# Designing a minibinder against ribonuclease VapC

The target is ribonuclease VapC: MIVVDASVFAFALLDEGPVGDRCRAALADDDRWIAPEHWMTEVASVIRGHLLGRKITLIQATGAITALGEIAPVVPLTRVLLPRMWELRSNITTYDAAYVAAAEAYGCPLLTTDARLSRVSGLGCPVHVLFA

The starting binder is: MSRDERLERIKRLVEEAVEIVEESDDPEATIDELFEAFRKRHPDFGPQAAKLIFLYIRAVVARRRR

Predicted starting complex, target first:
Amino acid sequence: MIVVDASVFAFALLDEGPVGDRCRAALADDDRWIAPEHWMTEVASVIRGHLLGRKITLIQATGAITALGEIAPVVPLTRVLLPRMWELRSNITTYDAAYVAAAEAYGCPLLTTDARLSRVSGLGCPVHVLFA
Amino acid sequence: MSRDERLERIKRLVEEAVEIVEESDDPEATIDELFEAFRKRHPDFGPQAAKLIFLYIRAVVARRRR
């Protein structure tokens, strides 16, 4: 089992480069995916940011949104994660804390493209950063 | 299989699948056929992994056919 950060799903759907390749390989290595309740909105927001930043076309963005709707991670209730998310309030954002709390609750790694998460102390889960 | 070997295997599968679909008269039917063949030939990939790979293949084909 793995908890998947929104950036990993976004790169897996969009990026033809090395980061996208690594994200797809990591997701294929263990397809028991877990994400907090806000994950789909967050992935959609990343796709939107790429479109508005002119990194992808409208056709690419719309295709990625359609594909996003087909992805089905296990989604724990935020209510269950909330106490641990609150304990983390001084270390990371509440959005990131939901991913960390999910990974801790399931006893599994968190996959991310954000190296800053790997440098946070006091996390109760492995953090695997997918670099180029 | 190492992570690097899995990465290269996926890249080759994607490249081959995209090429076949791009030359097809019915891309969606061809993707469905390739997906079913992939599930039979590569059962070591779980159902969500197989689905993700083929969602990505569909996106790449759509990008290149514009």

All structures and binding changes here come from a model's prediction of each variant's interface, not from measurement.

## Helices 1 and 3 against the target

The first variant makes two swaps in the binder, K11→A and L52→A. K11, in helix 1, forms a salt bridge with target D21, while L52, in helix 3, rests against target A12, L27 and W33. The predicted effect on binding is a large impairment.

A11 has no lasting contact, and A52 only grazes target W33. Removing a charge pair and a hydrophobic anchor together probably explains the loss, though their shares cannot be separated. The starting design remains the baseline.

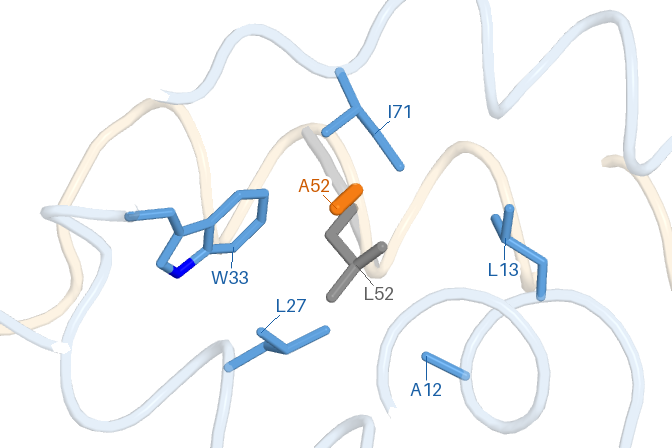
L52→A near target A12, L27 and W33, with the old side chain in gray, the new one in orange and target residues in blue. Here and below, any dashes link polar atoms that lie close in one sampled model; the text follows the consensus of the predictions, so the two can differ.

The next variant pairs L7→W with K51→R. Binder L7 touches target D21, R22 and A25, and K51 meets target E70 through packing, a salt bridge and a hydrogen bond to its backbone. This form of the binder is predicted to grip the target less tightly.

W7 gains a hydrogen bond to the backbone of target D21 but leaves R22, and R51 keeps only the salt bridge. Either larger side chain may fit its site less closely, and neither is kept.

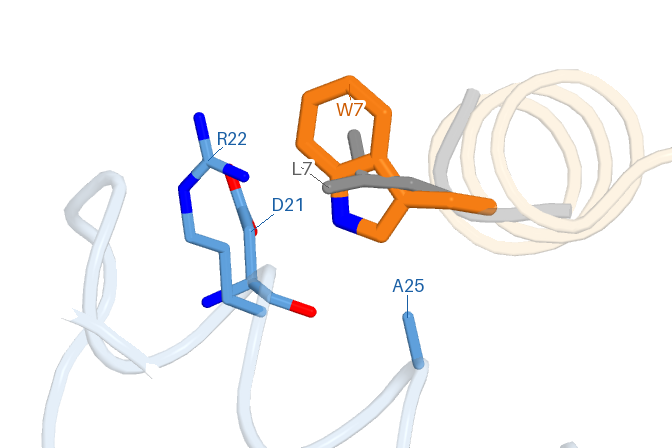
L7→W beside target D21, R22 and A25.

L7→E is then combined with Y56→F. Binder L7 lies against target D21, R22 and A25, and Y56 against target R24. The model estimates that these swaps boost binding.

E7 retains the leucine's neighbors and adds a salt bridge to target R22, although it sits near the like charge of target D21, which loses its bridge to binder K11. F56 reaches target L13, D15 and E16 as well as R24, and binder L52 also picks up target L13. Without its hydroxyl, the ring may settle more snugly, but either swap could contribute. Both enter the baseline.

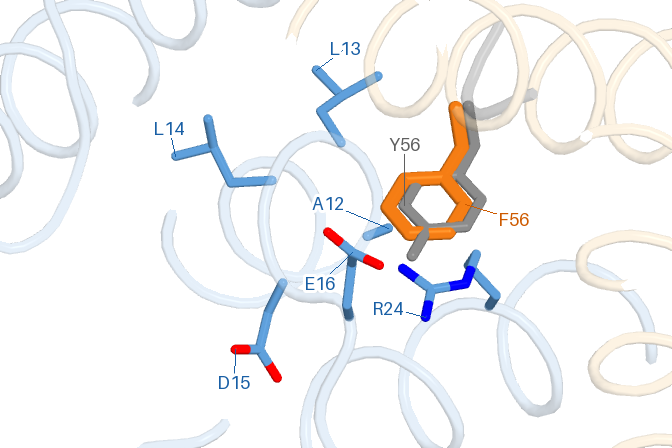
Y56→F among target L13, D15, E16 and R24.

## Position 56 and the start of helix 3

A49→E and F56→M both alter helix 3. Binder A49 touches target A28 and hydrogen-bonds through its backbone to target D31, while F56 sits among target L13, D15, E16 and R24. Compared with the baseline, the pair produces much looser predicted binding.

The model cannot place this binder reliably, so there are no contacts to interpret. A glutamate near target D31 could be repelled, and flexible methionine may be a poor substitute for a flat ring. Both swaps are dropped.

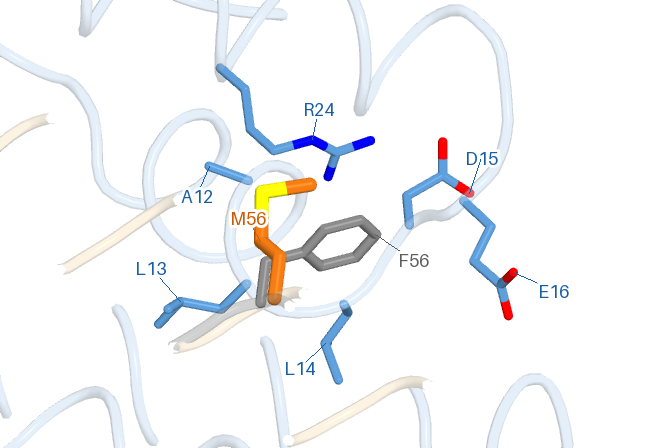
F56→M, with the variant laid onto the earlier design's pose, near target L13, D15, E16 and R24.

Another variant carries R3→Y and P47→H. Binder R3 touches target A26 and forms a salt bridge with D29, whereas P47 only brushes target D31. With these swaps present, modelled binding appears essentially unaffected.

Y3 gives up the salt bridge but lies along target R22, A25 and A26, hydrogen-bonding to the backbone of R22. The backbone of H47 bonds to target D31, and binder L52 exchanges target L27 for I71. Gains and losses may cancel, and the baseline stands.

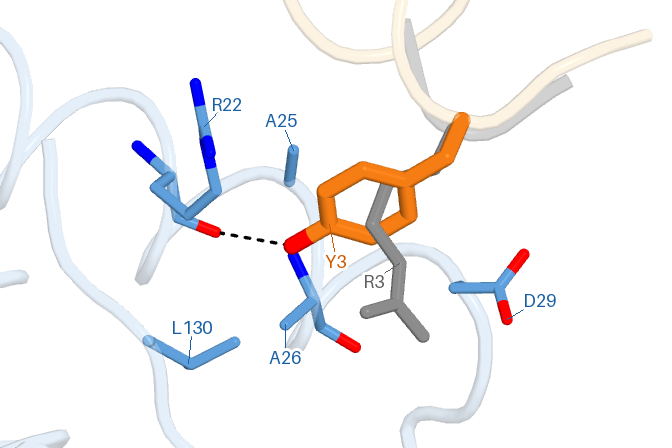
R3→Y beside target R22, A25, A26 and D29.

E7→Q comes next, with F56→R. Binder E7 pairs with target R22, and F56 lies between target L13, D15, E16 and R24. What these swaps do, in the prediction, is sharply reduce binding.

Neutral Q7 still touches target D21 and R22. R56 forms a salt bridge with target E16 but also approaches the positive R24 and loses L13. Nearby, binder L52 loses target A12 and L13, and binder K51 loses its bridge to target E70. A charge at position 56 plausibly disturbs more packing than its salt bridge repays. The variant is set aside.

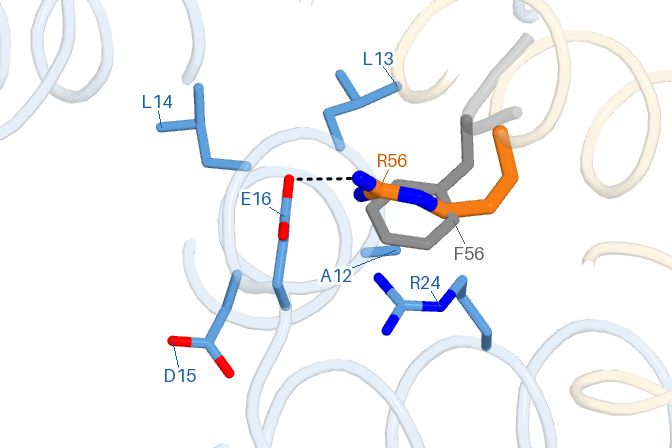
F56→R near target L13, E16 and R24.

A49→V and K51→N change the binder alanine beside target A28 and the lysine paired with target E70. The computed result is a large impairment.

V49 touches target A28 and D31, but the backbone hydrogen bonds from binder positions 48 and 49 to D31 disappear. N51 keeps only the bond to the backbone of target E70. Branched valine may push the start of helix 3 out of place, while the shorter asparagine gives up packing. Neither is carried forward.

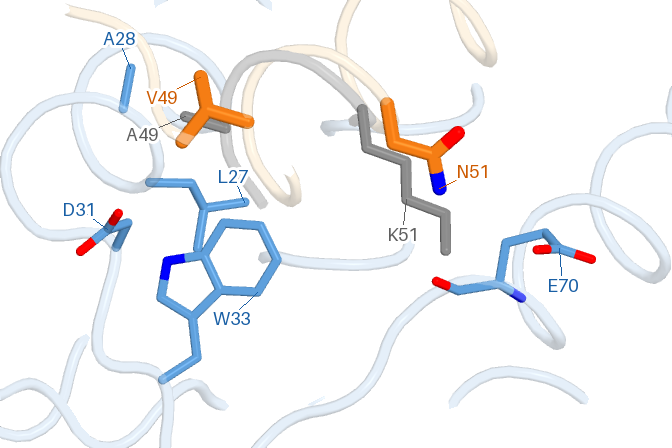
A49→V and K51→N with target A28, D31, W33 and E70.

The following variant combines E7→D with F56→L. Binder E7 reaches target R22 with its charge, and the F56 ring contacts target L13, D15, E16 and R24. This form is expected to grip the target far less tightly.

No dependable bound arrangement emerges, so contacts cannot explain the result. Aspartate has less reach than glutamate, and leucine lacks the broad face of an aromatic ring; either difference could matter. The baseline keeps E7 and F56.

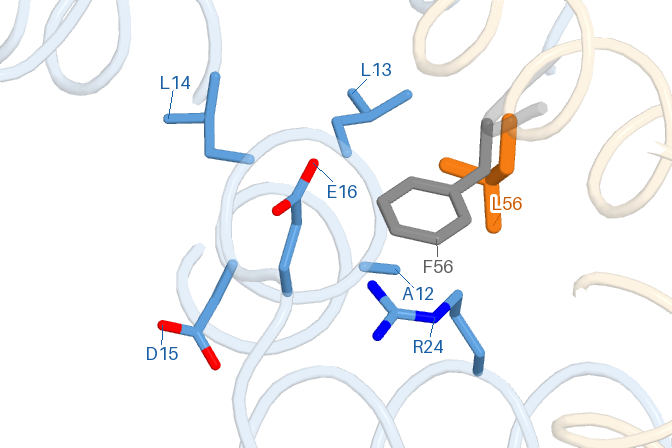
F56→L with target L13, D15, E16 and R24.

## The rim of the interface and the target's D31 loop

E7→Q returns, now alongside R66→Y. Binder E7 bridges to target R22, and the terminal R66 lies against target T57 and I59. The model estimates that the pair leaves binding about the same.

Q7 and Y66 preserve their predecessors' packing partners, although the salt bridge is gone. That bridge therefore seems dispensable, which points to F56→R as the likelier cause of the loss when it accompanies E7→Q. The baseline is unchanged.

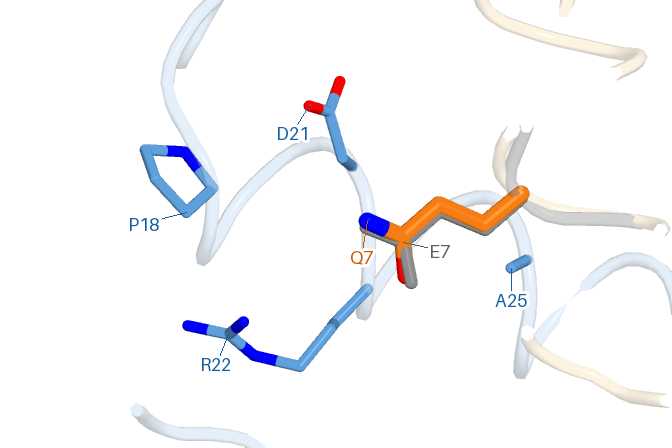
E7→Q beside target D21, R22 and A25.

G46→N and A49→I lie where a binder loop enters helix 3. G46 skims target D31, and A49 sits against target A28 with its backbone bonded to D31. Relative to the baseline, they produce much looser modelled binding.

N46 now contacts target D31, and I49 reaches target L27, A28 and W33. However, binder positions 48 and 49 lose their backbone bonds to D31, and K51 loses its hydrogen bond to target E70. Extra bulk, or the loss of glycine's flexibility, may prevent close seating. Both swaps are discarded.

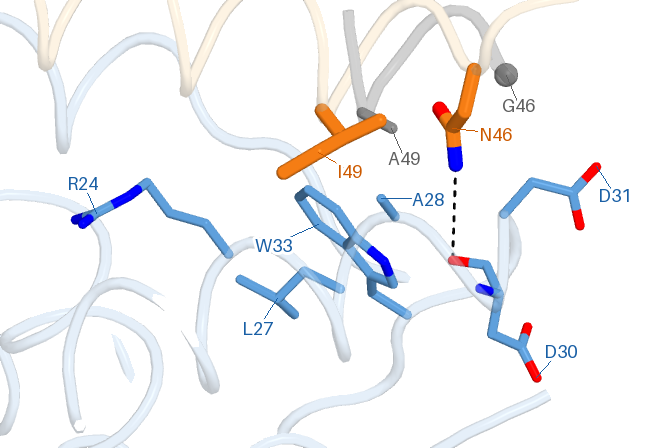
A49→I and G46→N near target L27, A28, D31 and W33.

R3→A is next paired with K51→R. Binder R3 contacts target A26 and D29, and K51 engages both the side chain and backbone of target E70. In their presence, predicted binding appears largely unaffected.

A3 makes no persistent contact, and R51 hardly reaches target E70. These salt bridges seem to contribute little, perhaps because water competes for the charges. The result also casts suspicion on L7→W as the costlier half of its earlier pairing with K51→R. The baseline again stands.

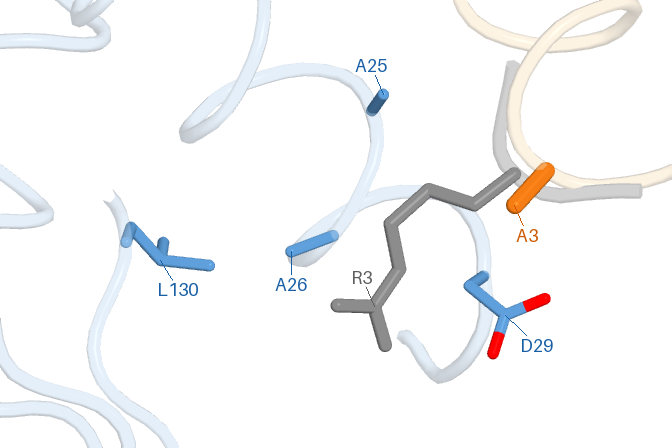
R3→A near target A25, A26 and D29.

## Along the face of helix 3

Q48→N and A59→L sit about three turns apart. Binder Q48 touches target D31 and W33 and hydrogen-bonds to D31 and A72, while A59 only just reaches target L13. What the pair does, according to the model, is boost binding.

N48 keeps the packing and its backbone bond to target D31, trading the bond to A72 for one to the backbone of D31. L59 nestles against target L13, G63 and A64. Leucine probably fills a nonpolar space that alanine leaves open, and the shorter amide may suit the target loop, though neither swap is tested alone. Both join the baseline.

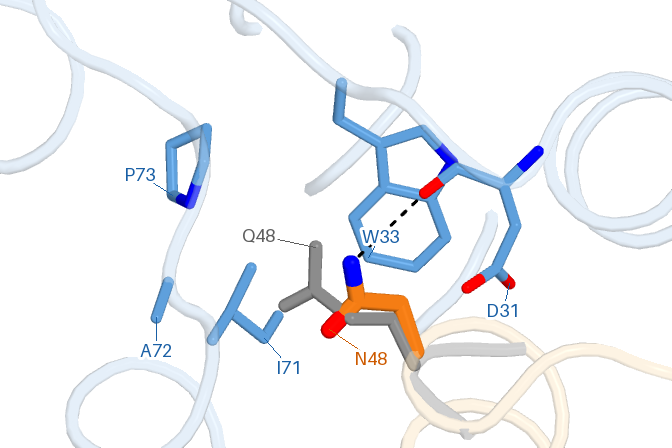
Q48→N beside target D31, W33 and A72.

A49→L and K51→I follow. Binder A49 still meets target A28 and D31, and K51 lies against target E70, hydrogen-bonded to its backbone. The prediction is a probable impairment.

L49 touches target A28 and W33, and I51 touches target E70 and I71, but both positions lose their hydrogen bonds. Binder helix 1 also sheds contacts with target R22, A25 and A26. The added hydrophobic packing may come at the price of shifting the whole binder, and the swaps are not kept.

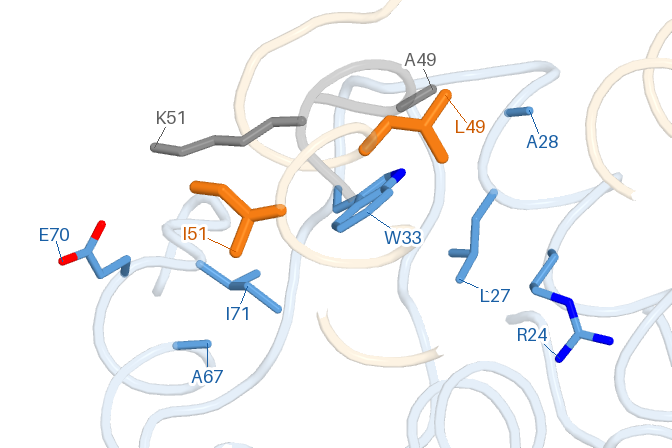
A49→L and K51→I with target A28, W33, E70 and I71.

I53→L is combined with L55→S. Binder I53 has no stable contact with the target, whereas L55 covers target A67 and E70. This form of the binder is predicted to hold the target less tightly.

L53 gains target R24, but S55 makes only glancing contact with target L13, A67 and E70, and binder R3 loses target A26 and D29. Small, polar serine probably leaves a gap that the new contact does not offset. The baseline is retained.

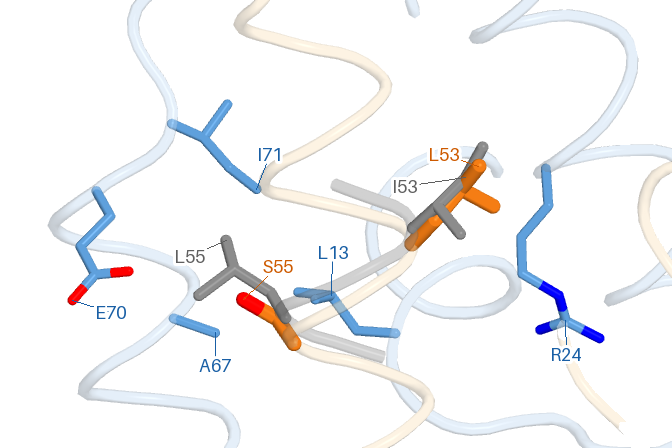
L55→S and I53→L near target L13, R24, A67 and E70.

K51→I and L55→S together replace two binder residues that lean on target E70, with L55 also touching A67. The model estimates that they greatly diminish binding.

I51 spreads over target A67, E70 and I71, while S55 scarcely meets the surface. Binder N48 loses its bond to the backbone of target D31, and R3 again loses its partners. Hydrophobic contact at position 51 apparently cannot stand in for the leucine one turn away. Neither swap is adopted.

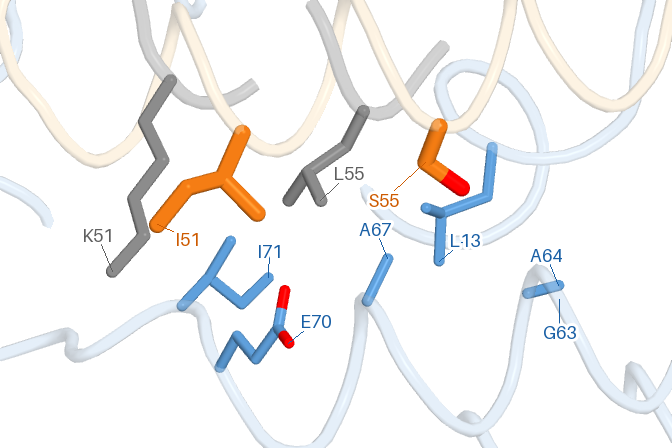
L55→S and K51→I beside target A67, E70 and I71.

A49→L with L55→S changes the binder's contacts with target A28 and D31 at one site and target A67 and E70 at the other. Against the baseline, the pair produces much looser predicted binding.

L49 reaches target L27, A28 and W33, but S55 again makes only faint contact. Binder positions 48 and 49 lose their hydrogen bonds to target D31, and binder F45 leaves target A28. Crowding at the start of the helix likely compounds lost packing in its middle, and the baseline stays.

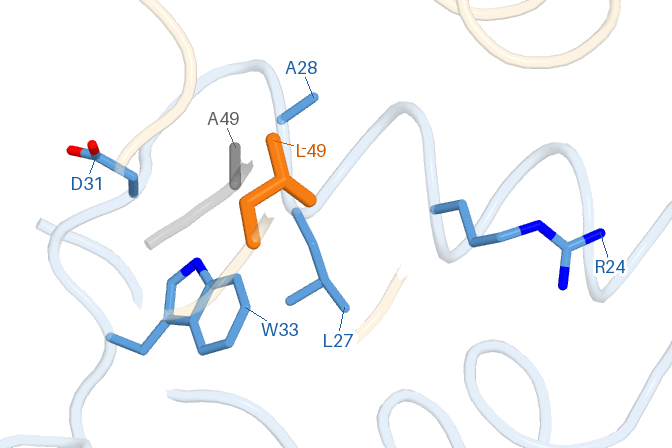
A49→L among target L27, A28, D31 and W33.

## The whole interface

The best design overall carries L7→E, Q48→N, Y56→F and A59→L. Its interface is modelled with confidence, and it is predicted to bind more tightly than the starting binder.

Its sequence is: MSRDEREERIKRLVEEAVEIVEESDDPEATIDELFEAFRKRHPDFGPNAAKLIFLFIRLVVARRRR

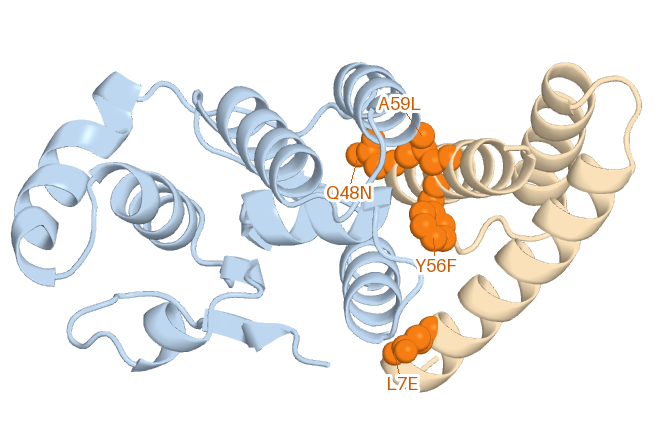
The final complex, with the target in pale blue, the binder in pale orange and side chains that differ from the start as orange spheres.

Because the swaps come in pairs, preferences at single positions remain inferences. The predictions favor a continuous hydrophobic face on binder helix 3: L52 against target A12, L13, L27 and W33, L55 over target A67 and E70, and L59 beside target L13, G63 and A64. At binder position 56 they favor an aromatic ring, with phenylalanine lying between target L13, E16 and R24.

At the start of that helix, they favor an amide side chain at 48 and a small alanine at 49, preserving the backbone hydrogen bonds to target D31. Binder K51 is retained for its contact with target E70, although arginine can be tolerated. Positions 3, 47 and 66 seem permissive, and position 7 accepts glutamate or glutamine. Salt bridges from binder R6 to target D29, and from binder R63 and R64 to target E16, are present but untested.

The predictions disfavor enlarging binder A49, shrinking L52 or L55, and replacing the ring at 56 with a charged or aliphatic side chain. Added packing is favored where it fills open space while leaving the hydrogen bonds to target D31 intact.